# Minibinder variants against human odorant-binding protein 2b

The target is human odorant-binding protein 2b, a member of the lipocalin family.

Target sequence: LSFTLEEEDITGTWYVKAMVVDKDFPEDRRPRKVSPVKVTALGGGKLEATFTFMREDRCIQKKILMRKTEEPGKYSAYGGRKLMYLQELPRRDHYIFYCKDQHHGGLLHMGKLVGRNSDTNREALEEFKKLVQRKGLSEEDIFTPLQTGSCVPEH

Starting binder, 86 residues: MLEKLVKKFAKYSPKVAELFLKVYKKVISDPDIDEGDLEDLFDELYEQVFEELEGKITPKQRKKVFKILEMAYEYLKGEIEKMKAQ

This is the structural model for those sequences.
Amino acid sequence: LSFTLEEEDITGTWYVKAMVVDKDFPEDRRPRKVSPVKVTALGGGKLEATFTFMREDRCIQKKILMRKTEEPGKYSAYGGRKLMYLQELPRRDHYIFYCKDQHHGGLLHMGKLVGRNSDTNREALEEFKKLVQRKGLSEEDIFTPLQTGSCVPEH
Amino acid sequence: MLEKLVKKFAKYSPKVAELFLKVYKKVISDPDIDEGDLEDLFDELYEQVFEELEGKITPKQRKKVFKILEMAYEYLKGEIEKMKAQ
């Protein structure tokens, strides 16, 4: 049905076109370089997102197991600590990945505008700006990270 | 504080207490560990704990487990700070 097609539509490799992070996001973990996000459908309403980033001189790989909730487009990770909202944009080559992470006594927000490998269109960026404002973040904080290839973690 | 946290986790499952102790041992045995490493360990710990407790706890108990995990994080962060001050 529609949720099955949603899972198939979101799988594959996504390139980060723009990002916004909460100003309370830890300084030493603010992403400056990003890898593509690989989304894999595991069945049973589960998705796995895999990506890497550099923390100082070390490569960190993240694998996030996302479990579908009853709300369309809303997934949970880490037992419900992290909520992820996956919003398809009118041009199916783009998504917005928005997450809220309730960790360390606070709530951290991050948004990503992602695309398959085509140009970022103006309309997709405008939708991202609208979401950023709806979430109480500033358009001034939107940035384009340096898109790199994946790195290889030592742990 | 360690003993208190272990007892709190064990109240829900001996396996959960074992999962936390595994993280504790990794933290105290690594002289170069930083807060980023601790956060990575806790991401995995959250996933493992709630996988273990799936179908075994109420929503109210789930909230209590979240609070215990937050307490555990702050405890180990303090231990890392002590280790780096030496």

The site spans strands and loops and is largely basic. The target's strands supply Arg55, Arg58, Lys62, Arg67 and Arg81, while its loops supply Arg29, Tyr78, Gly79, His103, His104 and the acidic Asp28 and Glu56.

All structures and binding changes here are computational predictions, not observations. Edits always name binder residues, and each mutant is made from and compared with the template, the best design so far.

## 1. Asp32Tyr and Glu74Phe

Neither Asp32, in a binder loop, nor Glu74, in helix 4, has a steady target contact. This variant is likely to bind about as well as the template, which is kept. Tyr32 remains unengaged, and Phe74 rests against target His104 without evident net benefit.

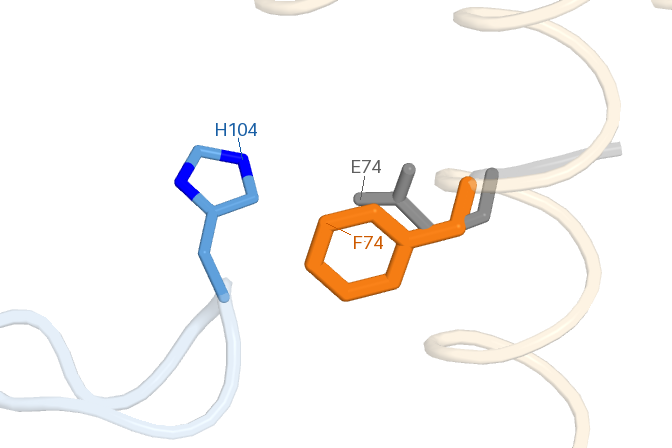
Glu74Phe beside target His104, with the old side chain gray, the new one orange and target residues blue. Throughout, dashed lines are the polar contacts of just the one model drawn; the description keeps to bonds found in a majority of the models.

## 2. Asp37Gln

Asp37, in binder helix 3, forms salt bridges with target Arg55 and Arg58. The change seems to hurt predicted binding slightly and is dropped. Gln37 only grazes Arg55, probably because a neutral amide cannot replace an acid's attraction to two arginines.

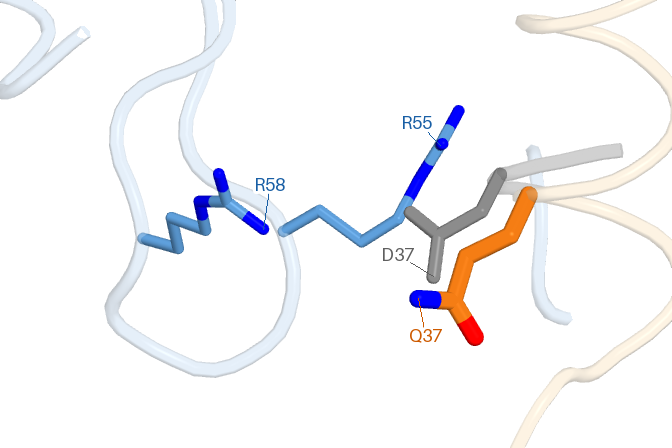
Asp37Gln with target Arg55 and Arg58.

## 3. Gly36Asp

Binder Gly36, in helix 3, hydrogen-bonds through its backbone to target Arg55. With Gly36Asp, predicted binding holds, and the template stays. Asp36 pairs with target Arg29 and Arg55, but binder Glu39 loses its bridge to Arg29, so gain and loss may cancel.

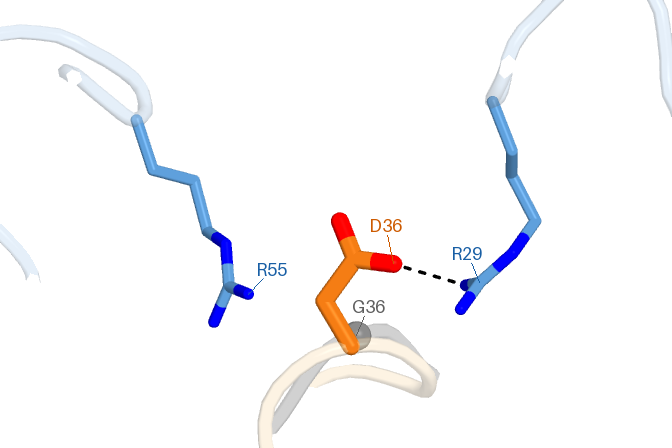
Gly36Asp with target Arg29 and Arg55.

## 4. Phe42Ile and Lys64Glu

Binder Phe42, in helix 3, brushes target Arg81 and His103, while Lys64, in helix 4, has no lasting contact. The computed call on binding is neutral, and neither edit is kept. Ile42 lies against Arg81, and binder Glu39 trades its bridge with target Arg29 for one with Arg81, apparently an even exchange.

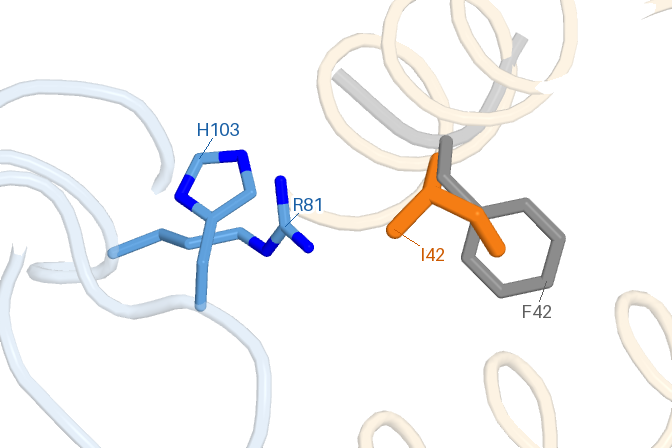
Phe42Ile with target Arg81 and His103.

## 5. Phe66Leu

Phe66, in binder helix 4, sits against target Gly80 and Arg81. In the model, this variant seems to bind more strongly than the template, and it becomes the new template. Leu66 keeps the Arg81 contact, and binder Phe50 gains one with target Tyr78. The smaller hydrophobic side chain may let the helices settle better around this loop.

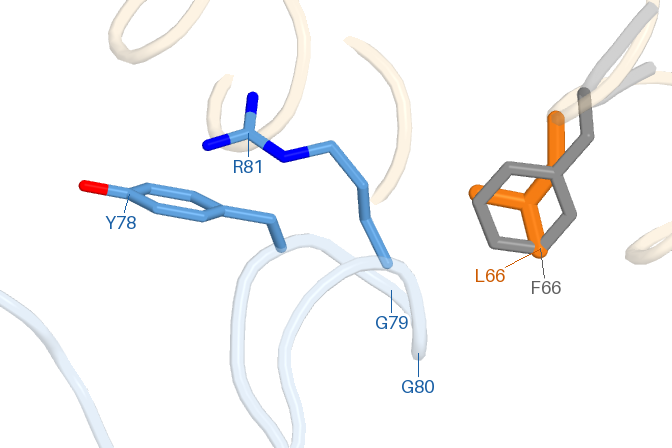
Phe66Leu with target Tyr78, Gly79, Gly80 and Arg81.

## 6. Asp34Asn, Asp43Trp, Phe50Ser and Arg62Tyr

Binder loop residue Asp34 lies near target Glu56. In helix 3, Asp43 bridges target Lys62 and Arg81 and meets Tyr78, while binder Phe50 covers Tyr78 and Gly79. Binder Arg62, in helix 4, skims Gly79. This mutant's predicted binding falls far below the template's, and it is discarded.

No reliable pose emerges, so its contacts are unknown. Replacing a doubly paired acid with a bulky ring is a plausible cause, but the four edits cannot be separated.

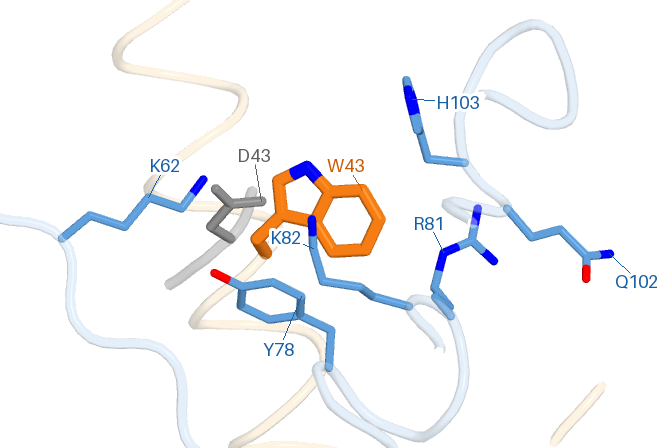
Asp43Trp with target residues including Lys62, Tyr78 and Arg81.

## 7. Glu70Thr

Glu70, in binder helix 4, hydrogen-bonds to target His103 and the His104 backbone. The variant is expected to bind about as well as the template and is not kept. Thr70 has no steady contact, so those bonds may be worth little, or be offset by gains such as binder Glu47's bond to the target Tyr78 backbone.

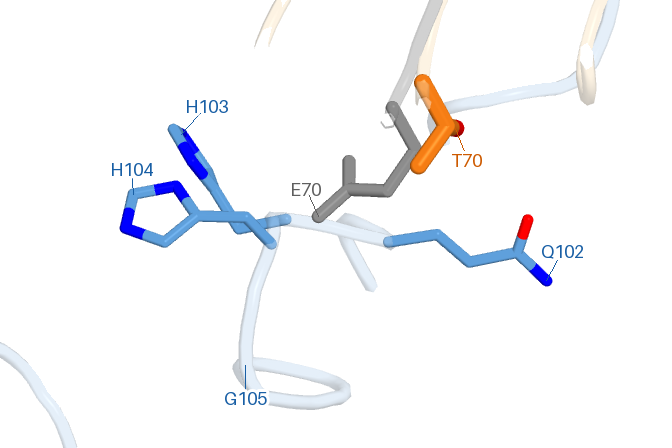
Glu70Thr with target Gln102, His103, His104 and Gly105.

## 8. Arg62His and Glu74Phe

In binder helix 4, Arg62 and Glu74 make only glancing contact with target Gly79 and His104, respectively. The pair seems to help predicted binding slightly, and both edits enter the template. His62 nestles against Gly79 and hydrogen-bonds to its backbone, while Phe74 leans on His104. Rings may suit these loop surfaces better than long charged chains, though neither edit is tested alone.

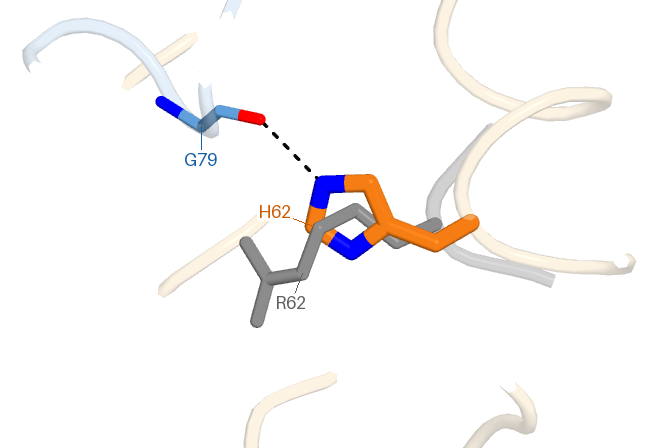
Arg62His with target Gly79.

## 9. Val23Ala, Asp34Ser, Leu66Phe and Glu70Tyr

Binder Val23, in helix 2, has no steady contact, and Asp34 neighbors target Glu56. Binder Leu66 lightly touches target Tyr78, Gly79 and Arg81, and binder Glu70 meets target His104 and Gly105. With these edits, predicted binding worsens, so the template stands.

Ser34 bonds to target Asp28, Phe66 presses on target Gly80, Arg81 and Gln102, and Tyr70 meets target His103. Binder Tyr73 and Phe74 both lose His104. The added bulk may displace helix 4, consistent with mutant 5.

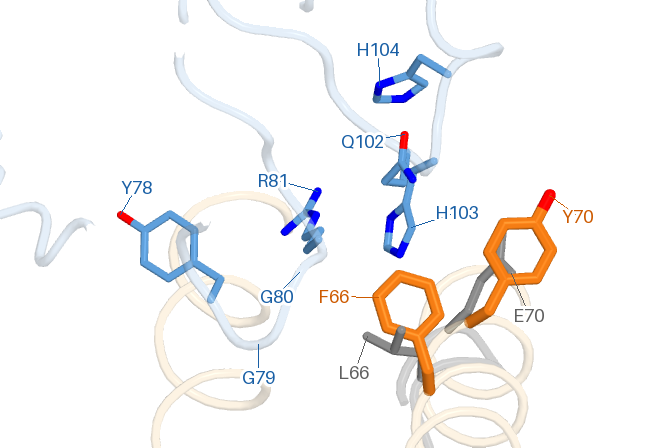
Leu66Phe and Glu70Tyr with target residues including Gly80, Arg81, His103 and His104.

## 10. Asp32Tyr and Ile80Val

Binder Asp32, in the loop, and Ile80, in helix 4, lack steady target contacts. The computed verdict on binding is neutral, and the template is unchanged. Neither replacement engages the target, which probably explains the indifference.

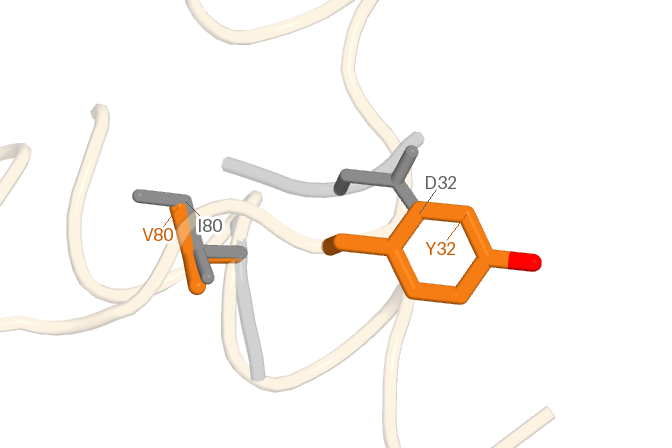
Asp32Tyr and Ile80Val, with no target residue near enough to draw.

## 11. Val16Ala, Glu18Gln, Ile33Met and Asp34Ser

Binder Val16 and Glu18, in helix 2, and loop residue Ile33 make no lasting contact, while Asp34 sits near the like charge of target Glu56. This variant is predicted to bind more strongly than the template, and all four edits are carried forward.

Only Ser34 reaches the target, brushing Arg55 and Glu56. Relief of charge repulsion is a reasonable guess, but the other edits could act indirectly, and Asp34Ser also appears in the unfavorable mutant 9.

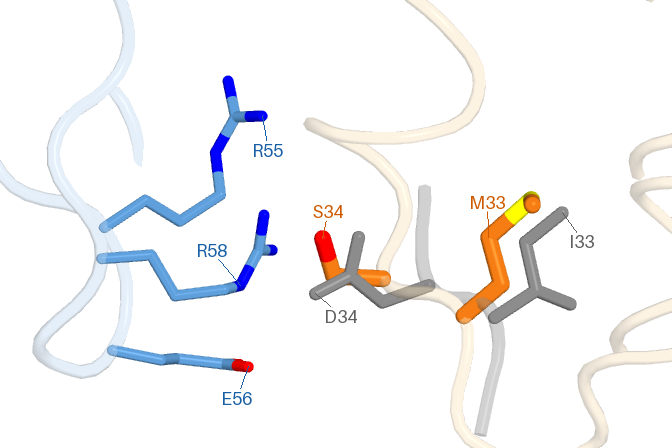
Asp34Ser and Ile33Met with target Arg55, Glu56 and Arg58.

## 12. Glu70Gly and Met83Lys

In binder helix 4, Glu70 bonds to the backbone of target Gly105, and Met83 has no steady contact. The mutant's modelled binding parallels the template's, and it is set aside. Neither new residue engages the target, again suggesting that the Glu70 side chain is dispensable.

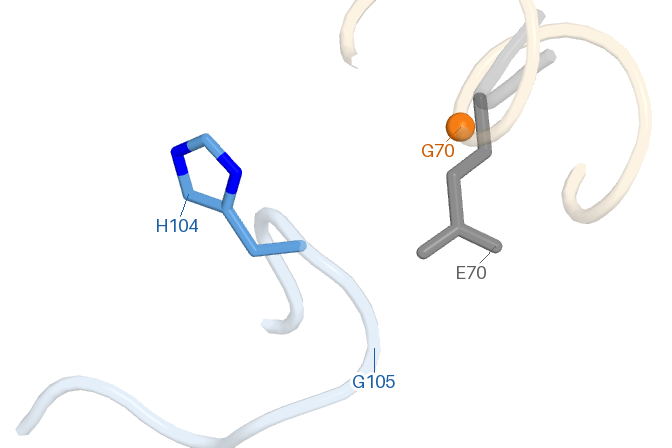
Glu70Gly with target His104 and Gly105.

## 13. Ser34Arg, Glu35Thr, Asp40Trp and His62Ser

Binder Ser34 grazes target Arg55 and Glu56. In helix 3, Glu35 lies near target Asp28, and Asp40 bridges target Arg55 and Lys62. Binder His62 bonds to target Gly79. This variant is expected to bind less avidly than the template and is dropped.

Arg34 pairs with Glu56 but approaches the target's positive Arg55 and Arg58. Trp40 lies against target Phe53 and Arg55 with no salt bridges, Ser62 scarcely reaches Gly79, and Thr35 is unengaged. Poorer charge matching probably contributes, though no single edit can be blamed.

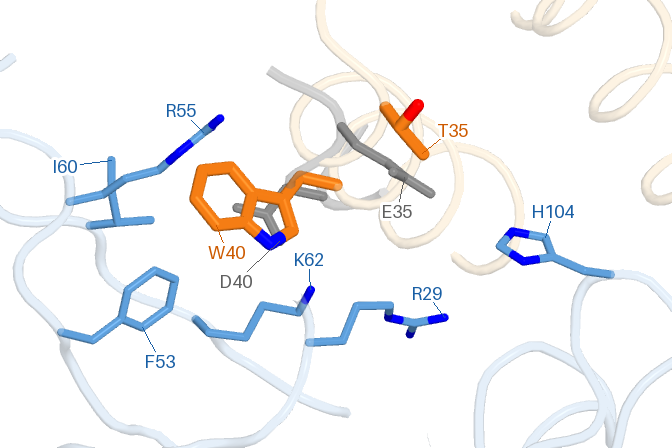
Asp40Trp and Glu35Thr with target residues including Phe53, Arg55 and Lys62.

## 14. Phe74Lys

Binder Phe74 rests on target His104. The change seems to do little to predicted binding, so Phe74 stays. Lys74 only skims target His104 and Gly105, suggesting that the ring's contact is not essential.

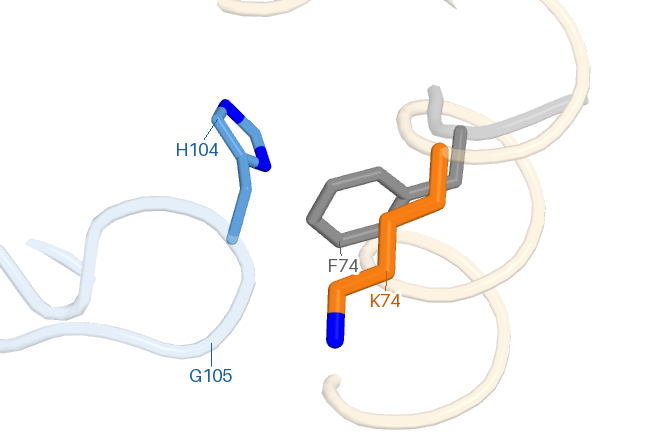
Phe74Lys with target His104 and Gly105.

## 15. Glu39Tyr

Glu39, in binder helix 3, lies against target Arg29 and His103 and forms a salt bridge with Arg29. With Glu39Tyr, predicted binding worsens greatly, and the template is retained.

Tyr39 touches target Phe25, Pro26, Arg29 and Lys82 and hydrogen-bonds to Lys82 and Asp101. Farther along, binder Glu47 loses target Leu65, and binder Glu54 loses target Arg67. The large neutral ring may both sacrifice charge pairing and shift the helix, outweighing its new contacts.

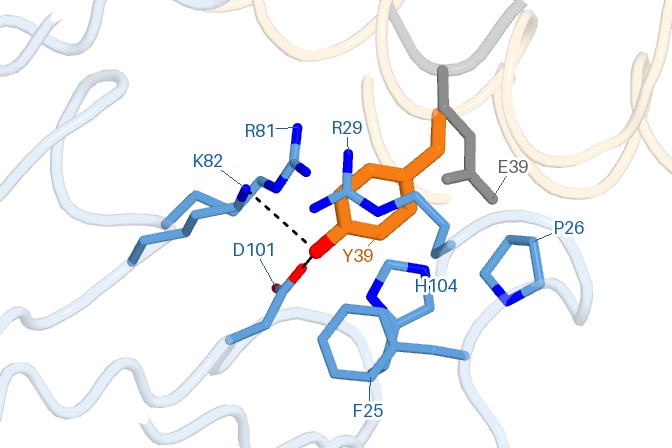
Glu39Tyr with target residues including Phe25, Pro26, Arg29, Lys82 and Asp101.

## The best design and what the target wants

Mutant 11 is the best overall, with far better predicted binding than the start and a moderately confident interface. It carries Val16Ala, Glu18Gln, Ile33Met, Asp34Ser, Arg62His, Phe66Leu and Glu74Phe.

Final sequence: MLEKLVKKFAKYSPKAAQLFLKVYKKVISDPDMSEGDLEDLFDELYEQVFEELEGKITPKQHKKVLKILEMAYFYLKGEIEKMKAQ

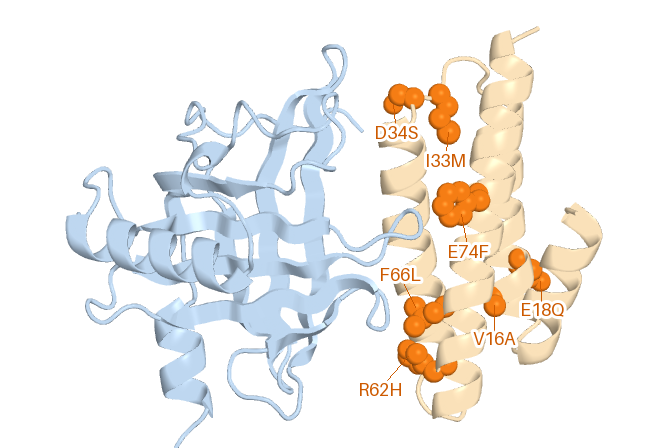
The final complex, with the target pale blue, the binder pale orange and side chains that differ from the start as orange spheres.

The predictions favor an acidic helix 3 across the basic site. Binder Asp37, Glu39, Asp40 and Asp43 pair with target Arg29, Arg55, Arg58, Lys62 and Arg81, while binder Glu47 and Glu54 reach target Arg67. Single edits support the acids at 37 and especially 39; evidence for 40 and 43 comes only from combined edits.

Around target Tyr78 to Arg81, the favored binder keeps aromatic Tyr46 and Phe50, with leucine rather than phenylalanine at 66. A backbone-bonding histidine at 62 and a small neutral residue at 34 belong to favorable combinations. Binder Tyr73 rests on target His104, while positions 32, 70 and 74 tolerate some change.

The predictions argue against replacing helix 3's paired acids with bulky aromatics, crowding position 66 and, less certainly, placing a positive charge beside target Arg55 and Arg58.